Designing a minibinder against a Marinimicrobia PPC domain

A strand phenylalanine, with charged and polar side chains nearby, was the most distinctive residue of this site on the PPC domain-containing protein from a Marinimicrobia bacterium. All structures and binding effects here were computed rather than measured, so experiments might show something different.

Target sequence: MQYLKDKENYLLYVEKDEKVMSSLTKFCKAKNIKNGKLSGIGAVKNTELGAYDIVKKRYLKKRISNVHELVSFEGNVTLNNEQPFLHAHVVLSDHDMHTYGGHLFETTIAAVGEFFLRKVEGDAYRKLDDDIGLPCICLENNFKIK

Starting binder, 72 residues: VRLSYQEMQLAAWDAFQAVGDEAAQQRASDAFQDVYYEALRNPETGSDDEGRVLYDGRYLSAEELARELLRQ

Predicted complex (target, then binder):
């Protein structure tokens, strides 16, 4: 993959046949990016999506082999077990412009993958929440809304 | 280290993608998730110090578990 850095901002180009989540996670590790926001667009193939069943505490999963438009990639990076961890949701479009999306496990670039990363200073981390069954963000401060 | 389900699946991704049979991938992937969450529900015995998960009396890495389930 290719990148351009300007202060805390990164333009990222994930190349054809590169895996998105793996590449972006390795980039965050290599650049010591602990916290941040990611967004992106492109064309993808071999995608696995999930929807978390909060009652059963497991994912409903769907695998999509064919090429789709990556209409939206929205995610963040935090620490999990002291390593960068990407949490992302996407919207995909097929060739009839039907859209659907969910939690992204992984996808592969079919043509182009164009991402923006904004680094946030911090070491915010995730911890497994036994009630929810997912790694949940832990932040320093509380703001009680009543 | 106890990896999240997402991290486990990412570590096993290449093993699942290497199989051309979509139905076999699906069955193995569903079983992989069942093994992971069974390990999560049994925190004393479900995983070892290296984050491997218990399957059929053995502690397996993500990649080892995926390959084992794909053989079935």
């Amino acid at each position: 993959m290719q990148y351009l850095k300007d202060k805390e901002n990164y333009l990222l180009y994930v190349e054809k046949d590169e895996k998105v989540m793996s590449s972006l996670t390795k980039f965050c590790k290599a650049k010591n990016i602990k916290n941040g926001k990611l967004s992106g667009i492109g064309a993808v193939k071999n995608t696995e999506l999930g929807a978390y069943d909060i009652v059963k505490k497991r994912y409903l999963k769907k695998r999509i082999s064919n090429v789709h438009e990556l209409v939206s990639f929205e995610g963040n990076v935090t620490l999990n077990n002291e390593q960068p961890f990407l949490h992302a949701h996407v919207v995909l479009s097929d060739h009839d412009m039907h859209t659907y999306g969910g939690h992204l496990f992984e996808t592969t670039i079919a043509a182009v993958g164009e991402f923006f990363l904004r680094k946030v200073e911090g070491d915010a981390y995730r911890k497994l929440d036994d009630d929810i069954g997912l790694p949940c963000i832990c932040l320093e401060n509380n703001f009680k809304i009543k | 280290v106890r990896l999240s389900y997402q991290e486990m699946q990412l570590a096993a991704w290449d093993a699942f993608q290497a199989v051309g049979d979509e139905a076999a991938q699906q069955r193995a992937s569903d079983a992989f998730q069942d093994v992971y969450y069974e390990a999560l529900r049994n925190p004393e015995t479900g995983s070892d110090d290296e984050g491997r998960v218990l399957y059929d009396g053995r502690y397996l890495s993500a990649e080892e578990l995926a390959r084992e389930l794909l053989r079935q």

That phenylalanine, target Phe105, met Tyr5, Gln6 and Gln9 from the binder's first helix, while the second helix ran past target Arg58, Tyr59, Lys61 and Ser65. Each variant was made from and compared with the best design so far, called the reference.

1. The predicted effect of A23D on affinity was negligible. Neither alanine nor aspartate at this position in the second helix kept a steady contact with the target, so the added charge probably had little to interact with. The starting design remained the reference.

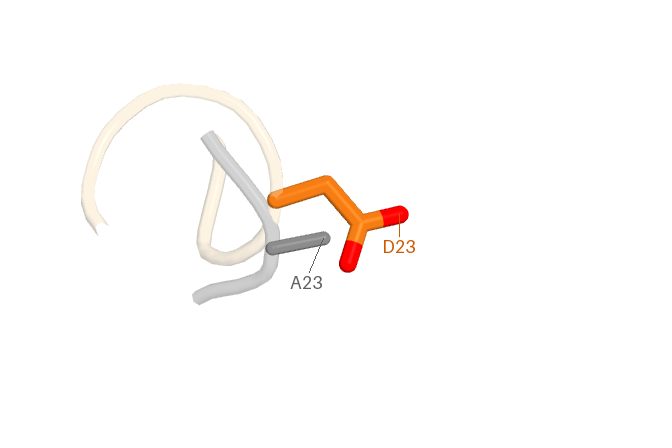
A23D, with the old side chain gray and the new one orange; target residues, blue in close-ups, were too distant to draw here. In every panel, a dashed line is a polar contact in that particular model; the discussion ignores those that don't recur across predictions.

2. As a result of Y37S, predicted affinity was neither gained nor lost. Binder Tyr37, in the second helix, had rested against target Arg58, whereas serine found no lasting partner, and binder Leu40 also left target Leu128. New contacts may have compensated: binder Trp13, Gln25 and Ser29 reached target Asn46, Arg63 and Glu48, respectively. The change was not kept.

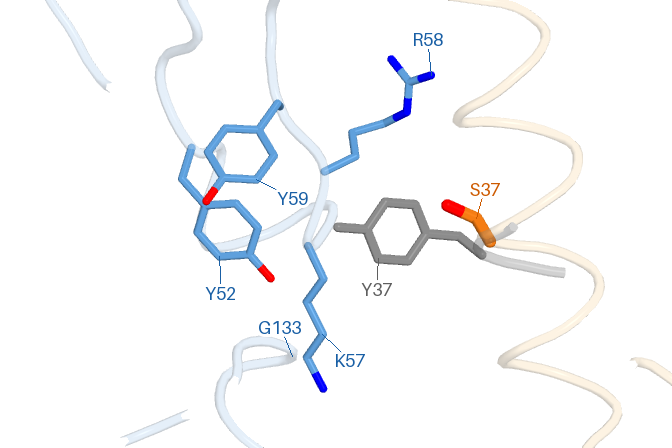
Y37S with target Tyr52, Lys57, Arg58, Tyr59 and Gly133.

3. Taken together, E7D, Q17K and L40M appeared to disfavor modelled binding strongly. Binder Glu7 had hydrogen-bonded to target Asn80 and lain against Phe85, binder Gln17 had grazed target Asn46 and Arg63, and binder Leu40 had touched target Leu128. The variant could not be placed reliably and was dropped. Aspartate may have been too short, or lysine repelled by Arg63, but no single change could be blamed.

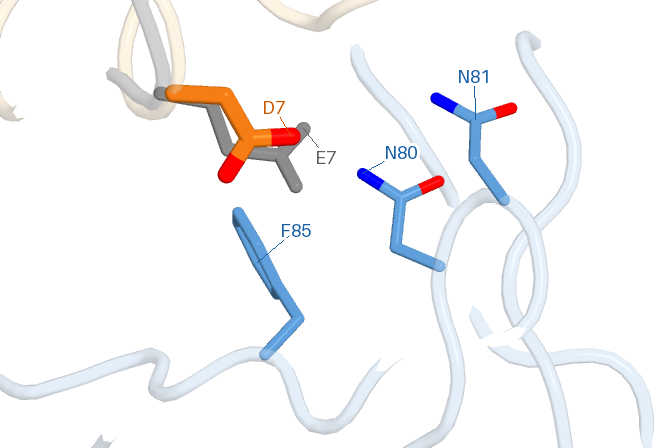
E7D with target Asn80, Asn81 and Phe85.

4. The Q6L, Q9S and Y37W variant was expected to bind far more weakly than the reference. Binder Gln6 had sat against target Phe85 and Phe105 while hydrogen-bonding to His103 and the Leu86 backbone. Binder Gln9 had hydrogen-bonded to target Glu48 and touched Phe105, and binder Tyr37 had leaned on target Arg58. No dependable binding geometry emerged, and the set was discarded. Lost hydrogen bonds from the first helix were a plausible cause, though the changes were not separated.

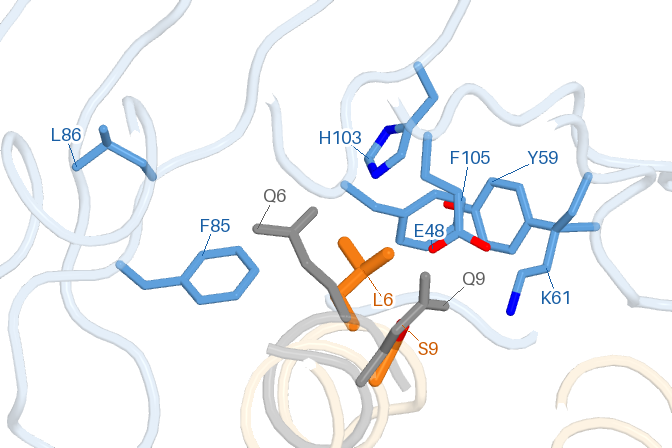
Q6L and Q9S with target residues including Glu48, Phe85, Leu86, His103 and Phe105.

5. On a quick pass, D14P seemed to hurt predicted binding badly. Binder Asp14 had formed a salt bridge with target Lys19, and the variant's position on the target was uncertain. Proline removed both the charge and a backbone hydrogen-bond donor within the first helix, so helix distortion may have mattered as much as the missing bridge. Asp14 stayed.

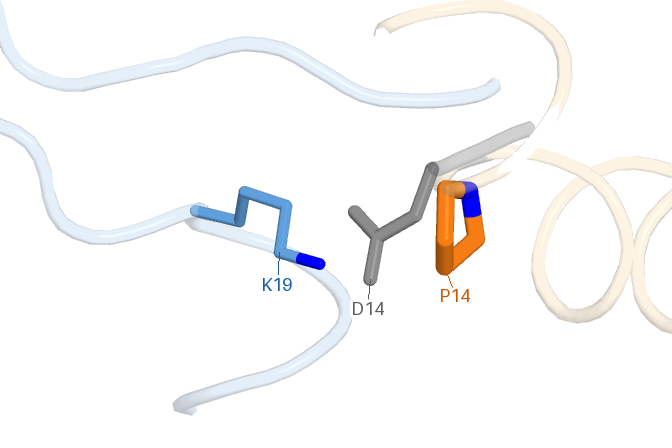
D14P with target Lys19, the variant laid onto the reference's pose.

6. The computed effect of E7F on affinity was severely detrimental. Phenylalanine might in principle have stacked on target Phe85, but it could not replace the glutamate's hydrogen bond to target Asn80, and no convincing complex was obtained. This suggested a need for a polar side chain of suitable reach, consistent with the variant containing E7D. Glu7 was retained.

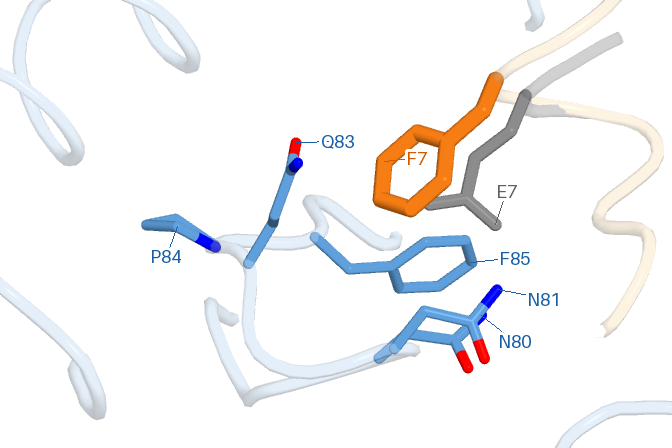
E7F with target Asn80, Asn81, Gln83, Pro84 and Phe85.

7. As a result of W13N, predicted affinity was lost to a clear degree. The tryptophan in the first helix had spread across target Glu48, Arg63 and Glu106, while asparagine held no steady contact, and binder Leu10 also came away from Glu106. New hydrogen bonds from binder Gln9 to target Lys61 and binder Gln17 to target Lys19 did not make up the difference. The broad ring probably suited the carbon-rich stems of those charged side chains, and it stayed.

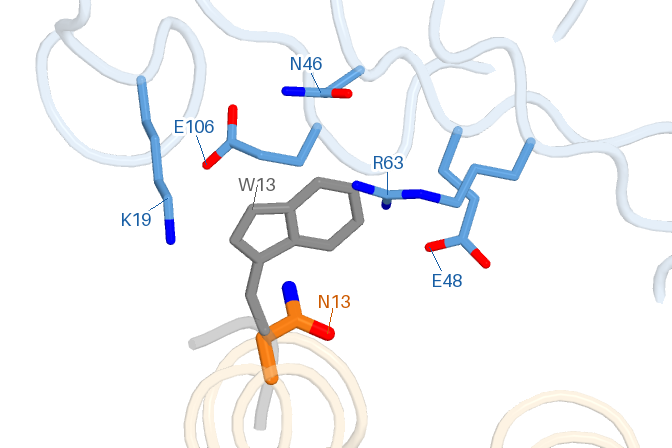
W13N with target Lys19, Asn46, Glu48, Arg63 and Glu106.

8. Taken on its own, Q6F appeared to disfavor modelled binding heavily. The variant had no trustworthy placement and was rejected. Although target Phe85 and Phe105 made the spot look hydrophobic, a phenyl ring could not supply glutamine's hydrogen bonds to target His103 and the Leu86 backbone. The leucine tried earlier shared that limitation, suggesting that these polar groups needed a partner.

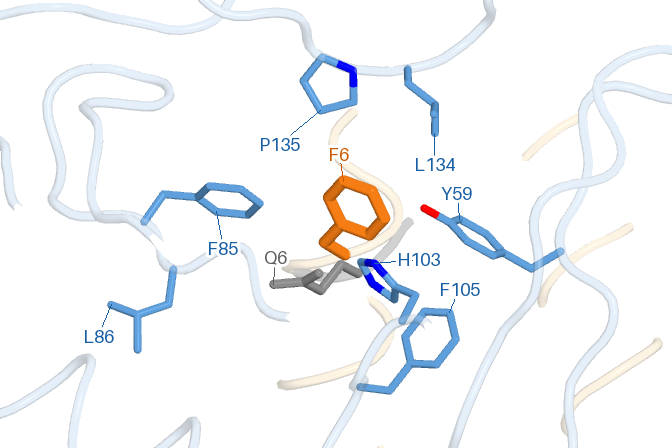
Q6F with target residues including Phe85, Leu86, His103 and Phe105.

9. The Y5E variant was expected to bind more weakly than the reference. Binder Tyr5 had nestled against target Tyr59 and Phe105 and hydrogen-bonded to Lys61. Glutamate kept the Phe105 contact and made a salt bridge with Lys61, but lost Tyr59. Binder Leu10, Trp13 and Glu22 also picked up target Met21, Lys19 and Arg63, respectively. The aromatic packing was apparently worth more than these gains, and Tyr5 remained.

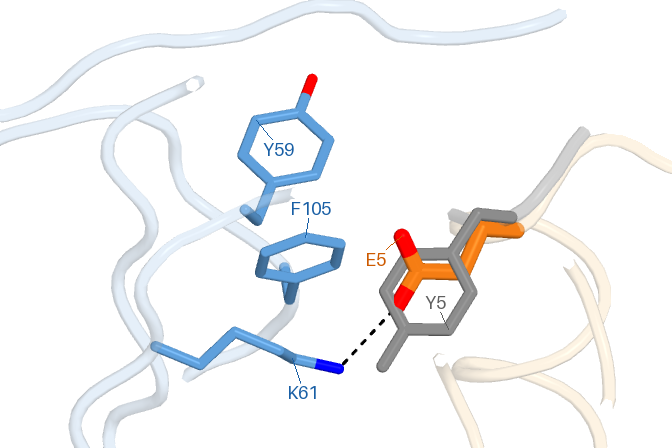
Y5E with target Tyr59, Lys61 and Phe105.

10. At a glance, Q17M seemed to help predicted binding. Glutamine, late in the first helix, had only brushed target Asn46 and Arg63, whereas methionine settled against both, and binder Gln25 gained a hydrogen bond to Arg63. A flexible, nonpolar side chain probably covered this surface without the cost of stripping water from an amide. This variant became the reference.

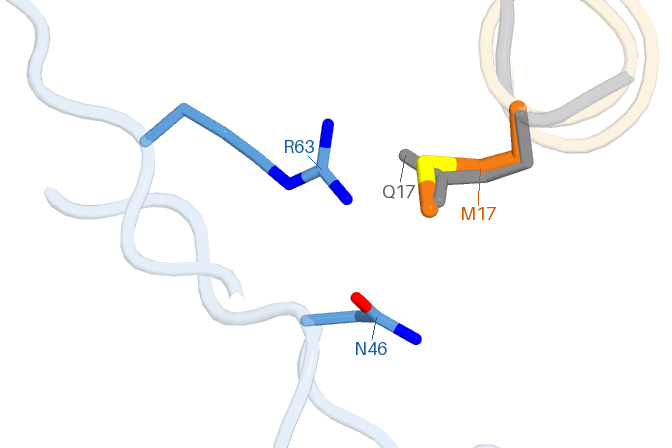
Q17M with target Asn46 and Arg63.

11. No effect on affinity was expected from F32L. Neither phenylalanine nor leucine at this position in the second helix engaged the target consistently, which fitted a neutral exchange of hydrophobic side chains. The reference remained the design carrying Q17M alone.

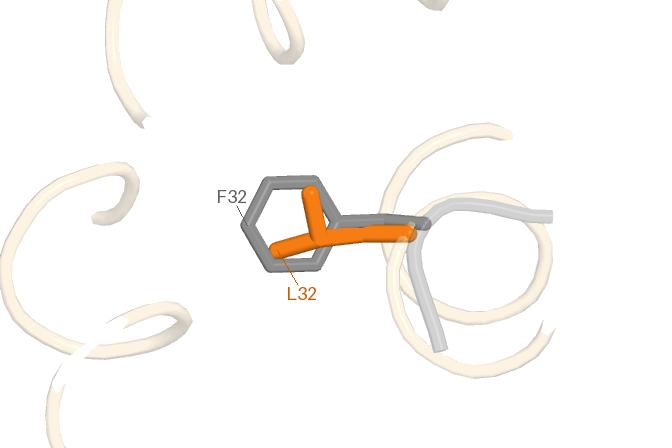
F32L, with no target residue near enough to draw.

12. As a result of R2M, Q9E and E22I, predicted affinity was gained. In the binder's opening loop, Met2 only skimmed target Asn81, where arginine had made a backbone hydrogen bond. Binder Glu9 traded glutamine's contacts with target Glu48 and Phe105 for a salt bridge to Lys61, despite lying near the like charge of Glu48. Binder Ile22 lay against target Arg63, replacing a hydrogen bond to Ser65. Arg63 also gained packing from binder Trp13 and Gln25 and a bond to its backbone from Gln26, while losing Met17. The salt bridge and the repacking may both have helped, but neither was isolated. All three changes entered the reference.

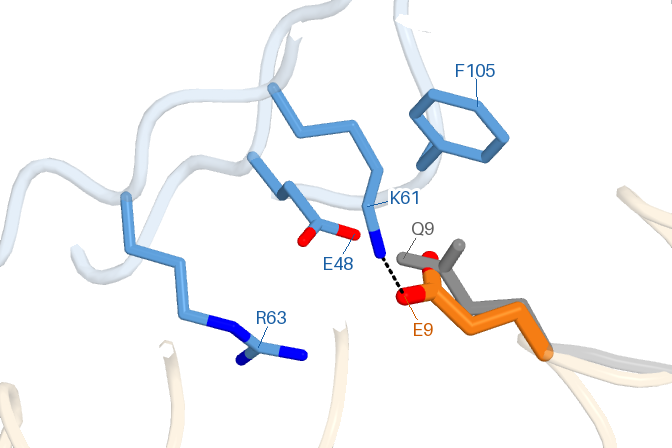
Q9E with target Glu48, Lys61, Arg63 and Phe105.

13. By itself, Q33N appeared to disfavor computed binding sharply. Binder Gln33, in the second helix, had lain against target Arg58 and Tyr59 and hydrogen-bonded to the Tyr59 backbone. Asparagine preserved the bond but shifted its packing to target Lys61, while binder Ser4 gained contact with target Pro135. Glutamine's extra methylene presumably let it make the bond while covering Arg58 and Tyr59. Gln33 was kept.

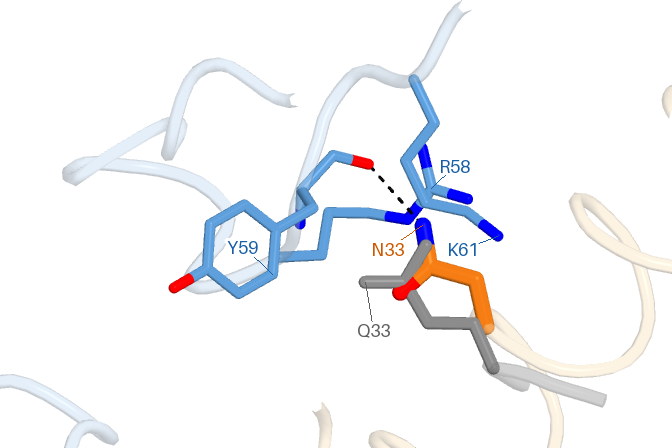
Q33N with target Arg58, Tyr59 and Lys61.

14. The Q25V variant was predicted to show weaker binding than the reference. Valine still touched target Arg63, as glutamine had, but its neighbors suffered. Binder Ile22 left Arg63, binder Gln26 lost its bond to that residue's backbone, and binder Ser29 lost its bond to target Glu48. The short, beta-branched side chain may have shifted this part of the second helix. Gln25 stayed.

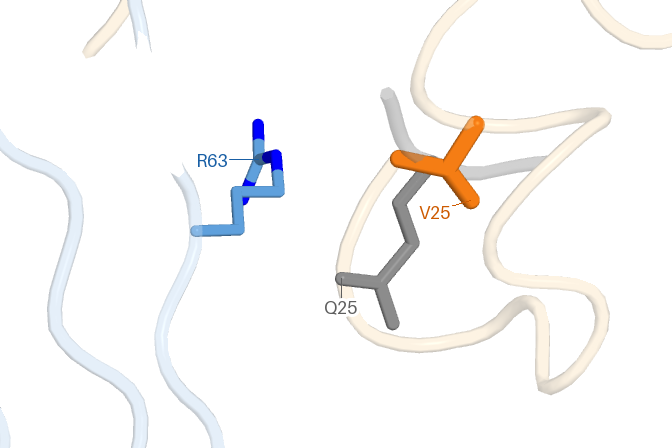
Q25V with target Arg63.

15. In brief, V19A, I22D and S29L seemed to hurt predicted binding greatly. Binder Val19, in a loop, had lacked a regular target partner, Ile22 had rested on target Arg63, and binder Ser29 had hydrogen-bonded to target Glu48 and Lys61. The variant found no reliable seat and was set aside. Bulky leucine in serine's polar niche was a reasonable suspect, but the other changes could have contributed.

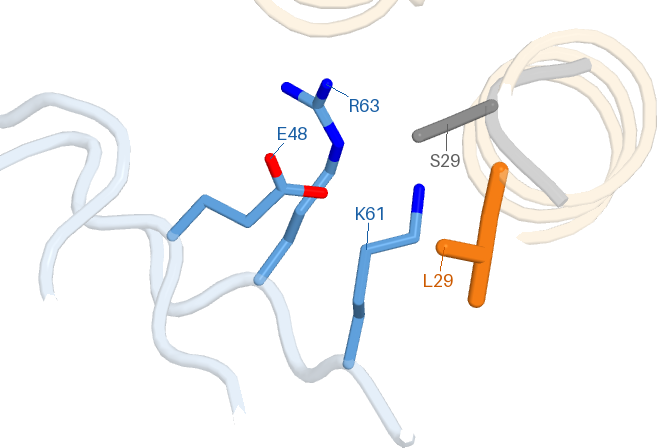
S29L with target Glu48, Lys61 and Arg63, the variant laid onto the reference's pose.

16. The predicted effect of F32L on affinity, now alongside R2M, Q9E and E22I, was beneficial. Position 32 again made no lasting target contact with either side chain. Elsewhere, binder Glu9 met target Glu48, binder Phe16 met target Arg63, and binder Asp30 formed a salt bridge with target Lys61. Leucine may have let the helices settle differently, though the contacts did not explain why the same change had been neutral earlier. It was carried forward.

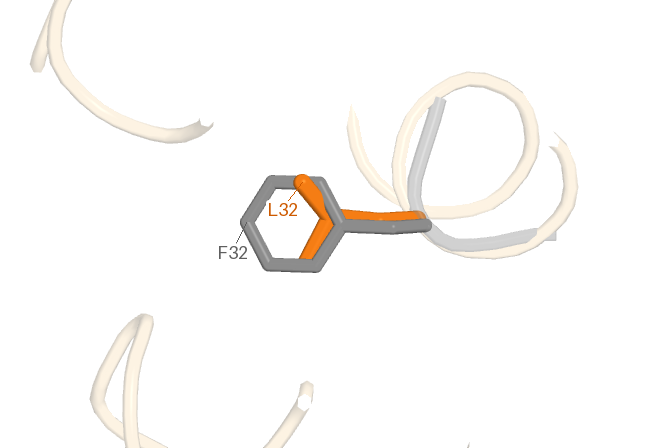
F32L, with no target residue within drawing distance.

The best design overall carried R2M, Q9E, Q17M, E22I and F32L. It was predicted to bind far better than the start, with a confidently modelled interface.

Final sequence: VMLSYQEMELAAWDAFMAVGDIAAQQRASDALQDVYYEALRNPETGSDDEGRVLYDGRYLSAEELARELLRQ

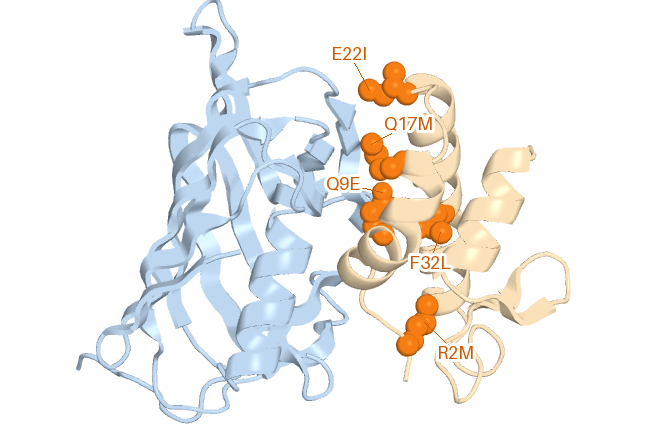
The whole final complex, with the target pale blue, the binder pale orange and side chains that differ from the start as orange spheres.

In the binder's first helix, the predictions favored aromatic side chains at positions 5 and 13, the former against target Tyr59 and Phe105 and the latter across target Glu48, Arg63 and Glu106. They also favored polar partners: binder Gln6 for target His103 and the Leu86 backbone, binder Glu7 for target Asn80, and binder Asp14 for target Lys19, although only proline was tried there. Methionine suited position 17, beside target Asn46.

In the second helix, they favored full-length glutamines at positions 25 and 33, against target Arg63 and Tyr59, respectively. Support for binder Glu9, a hydrophobic residue at 22 and a small hydrogen-bonding one at 29 came only from combined changes, and the benefit of Leu32 depended on its background. The changes to avoid, by these predictions, were hydrophobic replacements at 6 or 7, loss of the rings at 5 or 13, shorter side chains at 25 or 33, and proline within the first helix.